Single replacements at the interface between a nanobody and the epsilon subunit of staphylococcal RNA polymerase

The target is the epsilon subunit of DNA-directed RNA polymerase from Staphylococcaceae, a small protein that may be shown here as a single domain: MAIFKVFFQEVNNKRIIRETTRTRYFEANSESEVRVALKGEDYNIEFVQELSPEHLQYEEANNPDYKVENV
The binder is a nanobody of 123 residues, and the starting design reads: QVQLQESGGGLVQPGGSLRLSCAASGDLSSDNSVGWYRQAPGHQRELVAVKLSGGNIRYTESVKGRFTISRDNARKMVYLQMNSLKPEDTAVYYCNAFRVRRVGFIEIVESYWGQGTQVTVSS

Predicted starting complex, target first:
């Protein structure tokens, strides 16, 4: 199990409806698991980044919206 | 580049104290965050304490009130004072230093680890 930070934009019918990149965090076994879990969402996934333990400490301290979800 | 070397581990009785030291060589600066992690046999490496470059300090719940992280920037030293030690604290303790850089919206982590020092808490 690892924590993944997903960078995405919201879309509608494959058109970007909000330019601002947003992030969500998931606990999963792999990046593939995360991408499958998000398949039904209206997102353009820009990047998925596995977070190291020390990177997680940085994220938790610096992002007030930090919330880890399960796939 | 930063190289880290831990010292101060050893055998101690329950209730005892140890002070771990971590000497940094190379480009350790106030922009680096520092921390201590530990790994017991058969377990994943877990956070013990972190002191972020912005001053924020965090401890894992099991060590709060017993352990204190500190650093001396002039001497490039990081410390972990461990009091009221328990058998559950037995592990190899690793010093960590890292820096986060942003490239666009992506955060890149430059991370360095020491080789570890053994702490054993037993009668």
């Amino acid at each position: 199990m690892a924590i993944f930070k997903v960078f995405f934009q919201e879309v509608n019918n494959k058109r970007i409806i909000r330019e601002t990149t947003r992030t969500r965090y998931f606990e999963a076994n792999s990046e593939s698991e995360v991408r499958v879990a998000l398949k039904g969402e209206d997102y353009n996934i820009e990047f998925v980044q596995e977070l190291s333990p020390e990177h997680l400490q940085y994220e938790e301290a610096n992002n007030p919206d930090y919330k880890v979800e399960n796939v | 580049q930063v190289q880290l070397q831990e010292s101060g581990g050893g055998l101690v009785q329950p209730g005892g104290s140890l002070r771990l030291s971590c000497a940094a060589s190379g480009d350790l600066s106030s922009d680096n965050s520092v921390g201590w992690y530990r790994q017991a046999p058969g377990h994943q490496r877990e956070l013990v304490a972190v002191k972020l470059s912005g001053g924020n300090i965090r401890y894992t719940e099991s060590v709060k009130g017993r352990f204190t992280i500190s650093r001396d920037n002039a001497r490039k030293m990081v410390y972990l004072q461990m009091n009221s030690l328990k058998p559950e604290d037995t592990a190899v303790y690793y010093c960590n230093a890292f820096r986060v850089r942003r490239v666009g919206f992506i955060e890149i982590v430059e991370s360095y680890w020491g080789q570890g020092t053994q702490v054993t808490v037993s009668s």

All structures and all binding outcomes below come from computation, not from experiment, and whether any of these designs binds in reality is unknown. Both chains are numbered sequentially as shown.

The target surface in question has two parts. One is a helix running from about E54 to N62, rich in acidic residues (E54, E59, E60) but also offering H55, Q57 and Y58. The other is a group of strands carrying K5, F7, E46, F47 and Q49. In the starting model, the nanobody's third loop (CDR3) spans both. Its E107 forms a salt bridge with target K5 and hydrogen bonds with Q49 and H55, while F98, V100, F105, I106, V109 and S111 surround that centre. From the second loop (CDR2), R58 forms a salt bridge with target E60. Each trial makes one replacement in the parent, the best design so far, and is compared with it.

The first trial makes the replacement F105Y in CDR3. Variant F105Y, modelled against the target, shows no clear change in affinity, and the parent stays as it was. F105 lies against target F7 and T21. Y105 keeps both contacts and adds a hydrogen bond to E46. The added hydroxyl probably gains little because it must give up water to make that bond.

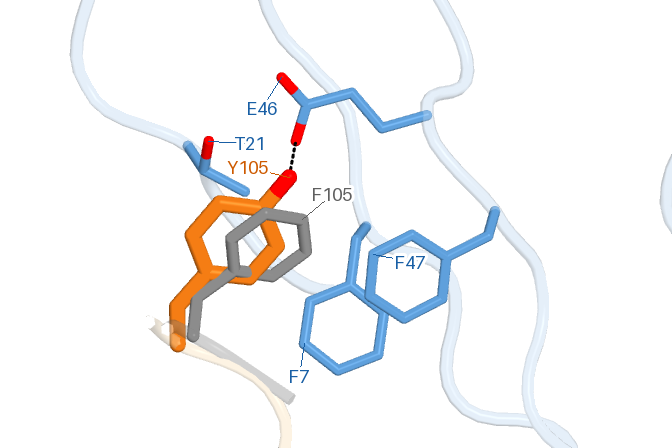
F105Y in close-up, with the old side chain in gray, the new one in orange and target residues F7, T21, E46 and F47 in blue. These views use one predicted model apiece and draw its polar contacts as dashes; the text goes by what most predictions agree on, which may be fewer bonds.

The second trial makes the replacement L52R in CDR2. The predicted effect of L52R on binding is favorable, and the variant becomes the parent. L52 has only slight contact with target Q57 and A61, whereas R52 hydrogen-bonds to the backbone of A61 and lies against N62 and P64. The whole pose shifts as well: S33 gains a hydrogen bond to N62, and R58 exchanges its salt bridge with E60 for a hydrogen bond to that residue's backbone. A long, positively charged side chain plausibly suits this polar, acidic end of the helix better than leucine, though the shift blurs the cause.

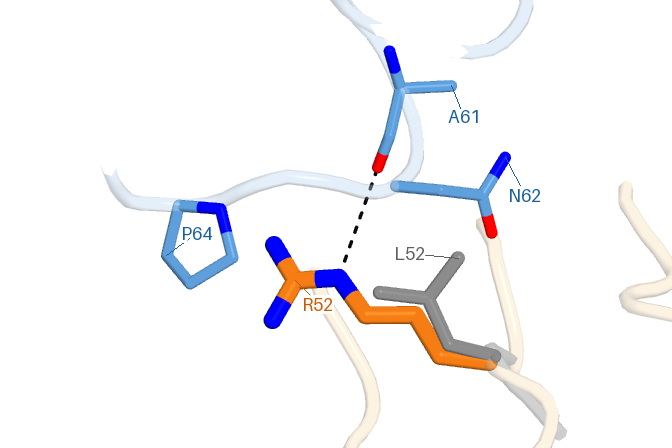
L52R in close-up, the old binder laid onto the new pose, with target residues A61, N62 and P64.

The third trial makes the replacement V100L in CDR3. Owing to V100L, the modelled complex strengthens, and L100 is carried forward. Both side chains rest on target Y58, and no other contact is seen to change. The likely reason is size, since leucine can cover a little more of the tyrosine ring than valine.

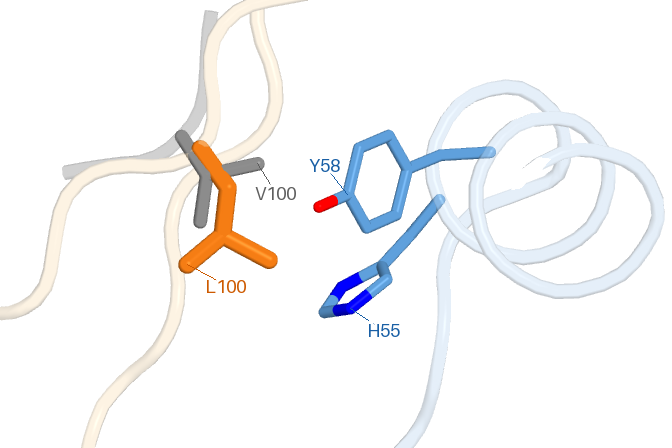
V100L in close-up, with target residues H55 and Y58.

The fourth trial makes the replacement V109T in CDR3. Provided V109T is present, the binder's hold on the target is predicted to loosen greatly, so V109 stays. In the parent, V109 sits against target H55 and Y58. With threonine the model settles on no reliable pose, so there are no new contacts to compare. Threonine is close to valine in size, which points to its polar hydroxyl as the probable problem.

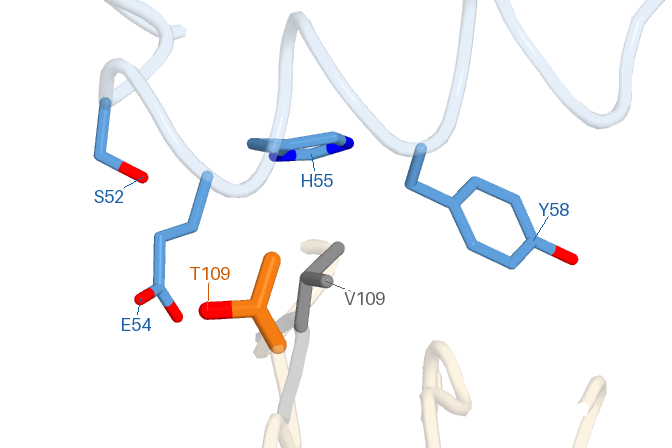
V109T in close-up, with target residues S52, E54, H55 and Y58.

The fifth trial makes the replacement E107D in CDR3. It seems that E107D, when placed in the parent, is strongly unfavorable to predicted binding, and it is not kept. D107 retains the salt bridge with target K5, the contacts with F7 and H55, and the backbone hydrogen bond to Q49. What disappears is the side chain's hydrogen bond to H55. Aspartate is one carbon shorter, which may be why it no longer makes that bond while holding K5.

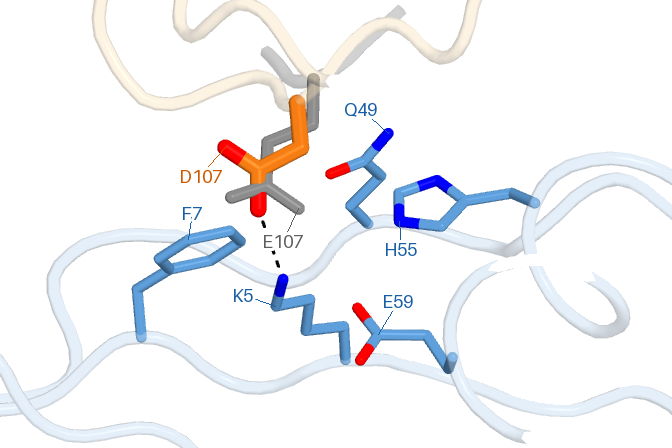
E107D in close-up, with target residues K5, F7, Q49, H55 and E59.

The sixth trial makes the replacement S111M in CDR3. In this computational screen, S111M is predicted to weaken binding severely, and the parent is unchanged. S111 has only light contact with target E54 in this parent, while M111 lies firmly against it. Elsewhere S33 loses its hydrogen bond to N62, and F98 moves from Q57 to N62. More contact is not better contact here, perhaps because an oily side chain offers nothing to a charged glutamate.

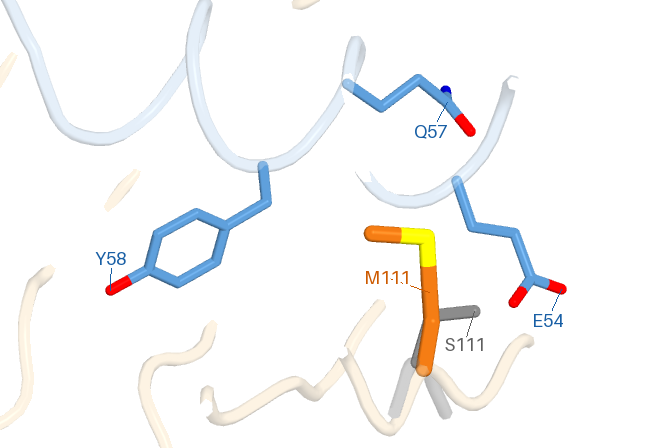
S111M in close-up, with target residues E54, Q57 and Y58.

The seventh trial makes the replacement E107L in CDR3. Variant E107L, modelled against the target, shows a large loss in affinity, and E107 remains. Leucine is similar in length to glutamate but has no charge and cannot hydrogen-bond through its side chain. It therefore cannot supply the salt bridge with K5 or the bond to H55, which is the likely reason that no dependable pose emerges.

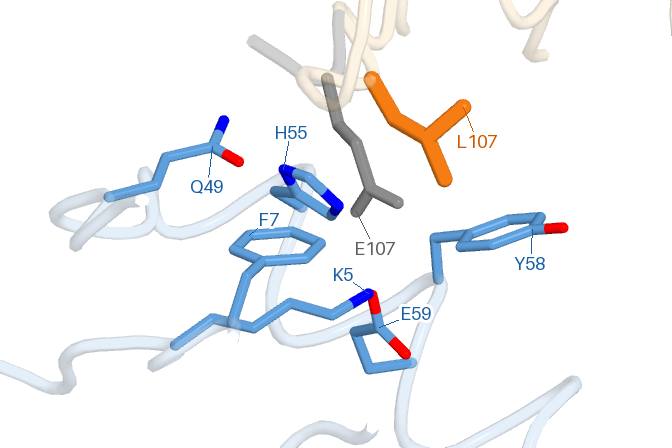
E107L in close-up, with target residues K5, F7, Q49, H55, Y58 and E59.

The eighth trial makes the replacement I106R in CDR3. The predicted effect of I106R on binding is favorable, and R106 enters the parent. Isoleucine and arginine both lie against target F47, and V109 now also touches E54. Arginine may do well because its long carbon chain can cover the phenylalanine while its charge stays in a largely polar, acidic setting.

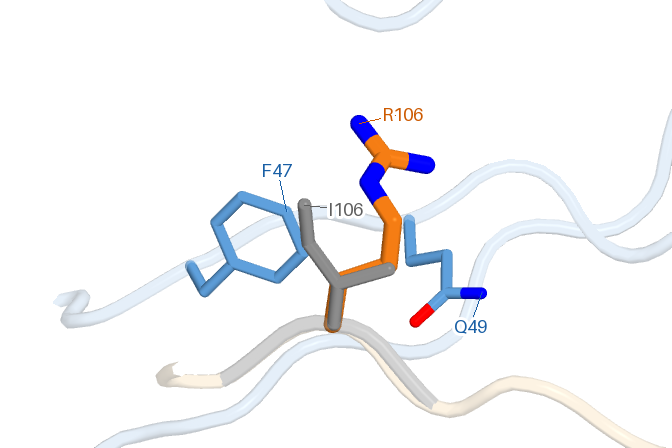
I106R in close-up, with target residues F47 and Q49.

The ninth trial makes the replacement V109Y in CDR3. Owing to V109Y, the modelled complex weakens greatly, and V109 is retained. Valine here touches target E54, H55 and Y58 together. The tyrosine variant gives no trustworthy pose, and the probable cause is bulk, with a large ring replacing a small side chain among three neighbours.

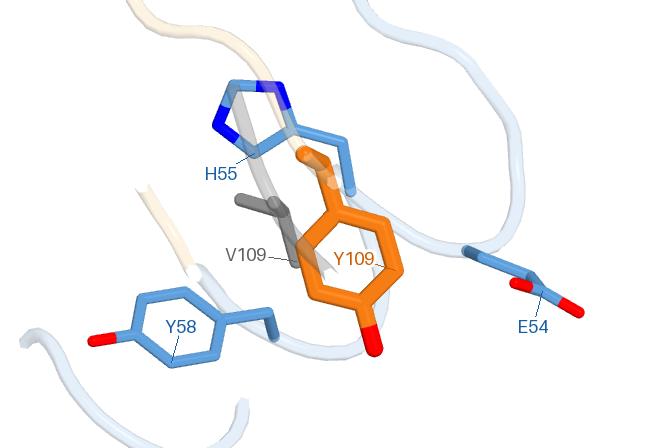
V109Y in close-up, with target residues E54, H55 and Y58.

The tenth trial makes the replacement R58S in CDR2. Provided R58S is present, the binder's hold is predicted to loosen greatly, and R58 stays in the parent. R58 hydrogen-bonds to the backbone of target E60, but S58 makes no lasting contact at all. R52 also loses its bond to the N62 backbone, and S111 its hydrogen bonds to E54. Serine is probably too short to reach the helix, and it lacks the positive charge that suits an acidic surface.

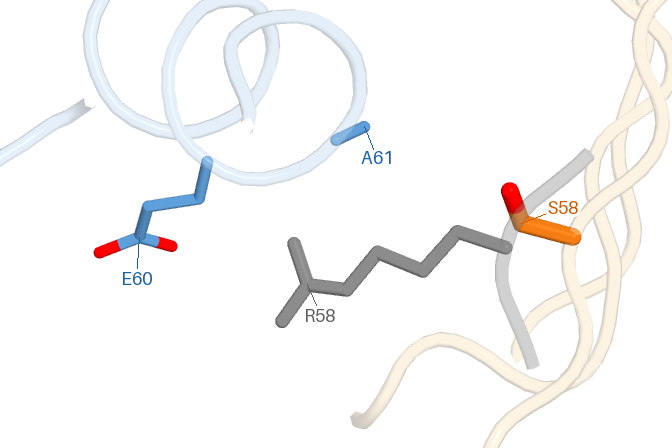
R58S in close-up, with target residues E60 and A61.

The eleventh trial makes the replacement E107K in CDR3. It seems that E107K, when placed in the parent, is strongly unfavorable to predicted binding, and it is dropped. The replacement reverses the charge facing target K5, so attraction should become repulsion. E59 lies nearby and might have welcomed a lysine, but no convincing pose results.

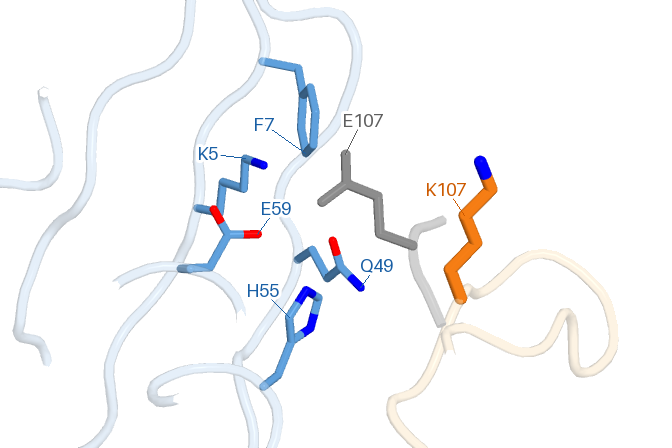
E107K in close-up, with target residues K5, F7, Q49, H55 and E59.

The twelfth trial makes the replacement S33D in the first loop (CDR1). In this screen, S33D is predicted to weaken binding severely, and S33 is kept. The serine's hydrogen bond to target N62 is lost, and D33 only grazes Y58 and N62. R52 also gives up its bond to the A61 backbone. A negative charge is probably unwelcome near a helix that already carries E59 and E60.

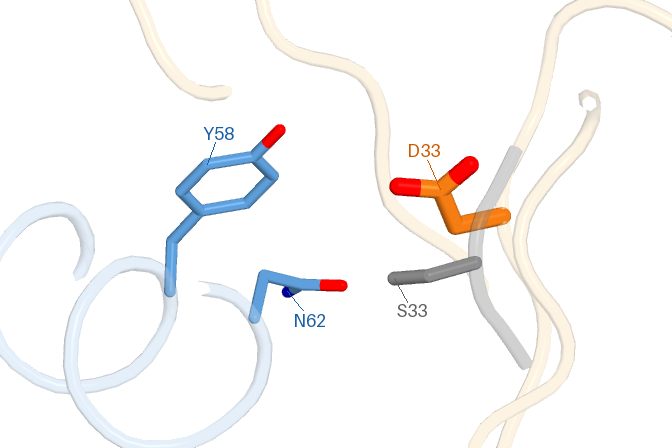
S33D in close-up, with target residues Y58 and N62.

The thirteenth trial makes the replacement V50A in CDR2. Variant V50A, modelled against the target, shows no clear change in affinity, and the parent stands. V50 makes only slight contact with A61 and N62, whereas A50 sits against A61, joined there by L47. Against this, R52 loses its bond to the A61 backbone and V109 its contact with E54. The gains and losses may simply cancel.

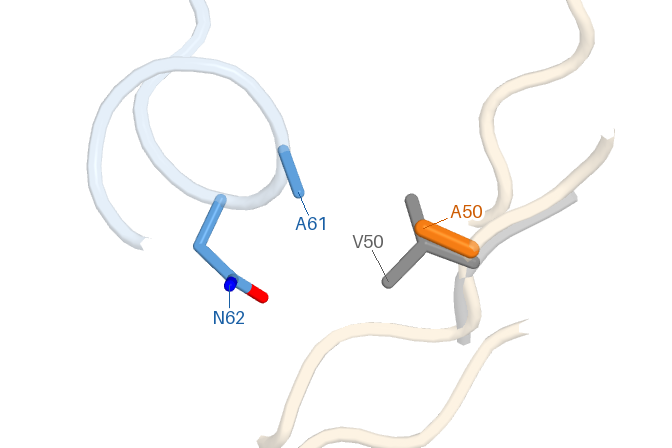
V50A in close-up, with target residues A61 and N62.

The fourteenth trial makes the replacement S33R in CDR1. The predicted effect of S33R on binding is detrimental, and the parent is again unchanged. R33 keeps the hydrogen bond to target N62 and adds contact with it, yet R52 loses its own bond to the N62 backbone. A second large, positively charged side chain probably competes with R52 for the same small area.

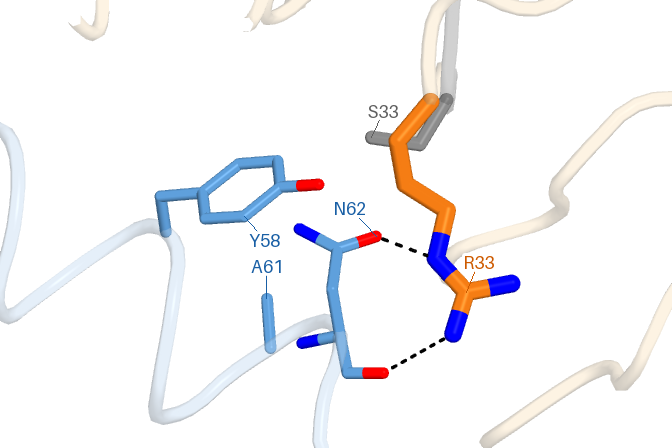
S33R in close-up, with target residues Y58, A61 and N62.

The fifteenth trial makes the replacement R106N in CDR3. Owing to R106N, the modelled complex weakens, and R106 remains. N106 still touches target F47 and even gains a hydrogen bond to Q49. That bond does not appear to repay the loss of arginine's length and charge.

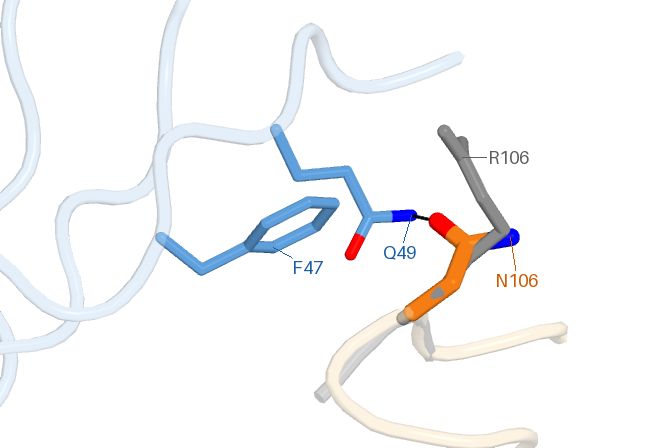
R106N in close-up, with target residues F47 and Q49.

The sixteenth trial makes the replacement F105N in CDR3. Provided F105N is present, the binder's hold is predicted to loosen, and F105 stays. In this parent F105 lies against E46 and F47, and N105 keeps only F47. R102 gains a salt bridge with E46, but R106 leaves F47 and V109 leaves E54. A small polar side chain is likely a poor partner for the phenylalanine.

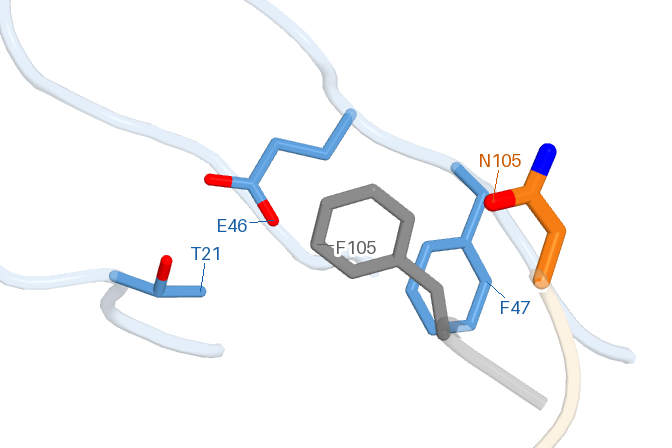
F105N in close-up, with target residues T21, E46 and F47.

The seventeenth trial makes the replacement L100F in CDR3. It seems that L100F, when placed in the parent, is strongly unfavorable to predicted binding, and L100 is retained. F100 still rests on target Y58, so the direct contact does not explain the result. The hydrogen bonds of S33, R52 and R58 along the helix do rearrange, which may mean that the bulkier ring disturbs the fit.

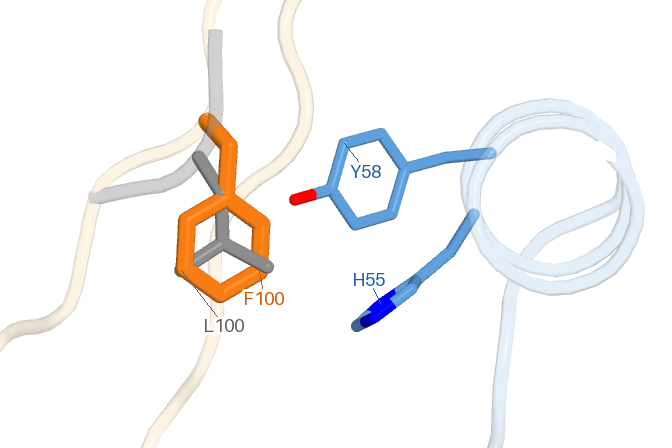
L100F in close-up, with target residues H55 and Y58.

The eighteenth trial makes the replacement F105L in CDR3. In this screen, F105L is predicted to leave binding essentially unchanged, and the parent is kept. L105 gives up the contact with target E46 but holds the one with F47. An oily side chain of fair size seems to be enough here, with or without a ring.

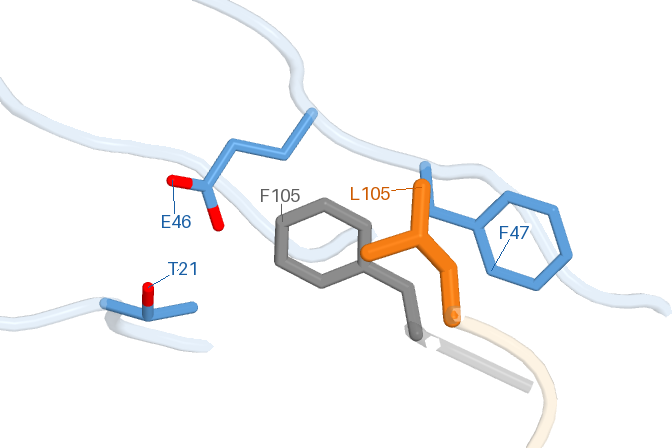
F105L in close-up, with target residues T21, E46 and F47.

The best design overall is therefore the parent formed at the eighth trial, which carries L52R + V100L + I106R and is predicted to bind far better than the start: QVQLQESGGGLVQPGGSLRLSCAASGDLSSDNSVGWYRQAPGHQRELVAVKRSGGNIRYTESVKGRFTISRDNARKMVYLQMNSLKPEDTAVYYCNAFRLRRVGFREIVESYWGQGTQVTVSS

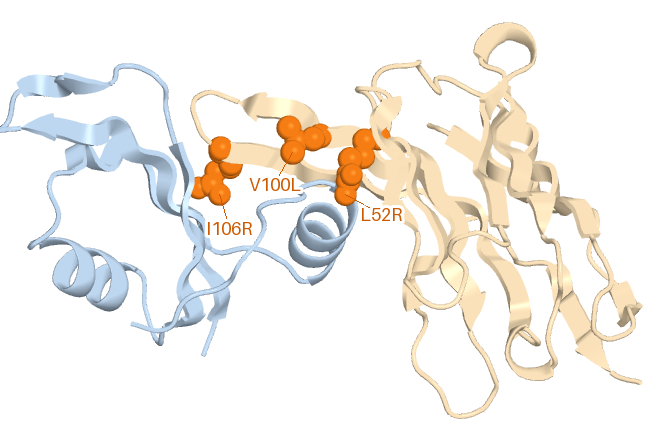
The whole final complex, with the target in pale blue, the binder in pale orange and the side chains that differ from the start as orange spheres.

Taken together, the predictions favor a binder that treats this target as two surfaces joined by one central anchor. The anchor is E107, which pairs with target K5 and hydrogen-bonds to H55. Aspartate, leucine and lysine all fare far worse there, so both the charge and the length of glutamate appear to matter. Beside it, position 109 favors a small, nonpolar side chain against H55 and Y58, since neither polar threonine nor bulky tyrosine is tolerated. Position 100 favors leucine over both valine and phenylalanine, which suggests a limited space over Y58.

Along the acidic helix, the predictions favor arginine at 52 and 58, reaching the backbone near its end, with a small serine at 33 beside them. Both aspartate and arginine at 33 are predicted to cost affinity. Serine at 111 is preferred to methionine next to E54, though only that one alternative is tried. On the strand side, arginine at 106 is favored over isoleucine and asparagine against F47, while position 105 accepts phenylalanine, tyrosine or leucine but not asparagine. Position 50 appears indifferent to trimming from valine to alanine.

What to avoid follows from the same comparisons: changing the central glutamate, adding negative charge near the helix, crowding positions that already fit, and judging a replacement by one new contact. Several variants gain a hydrogen bond or a broader contact and are still predicted to bind no better, or worse, because what counts is the interface as a whole.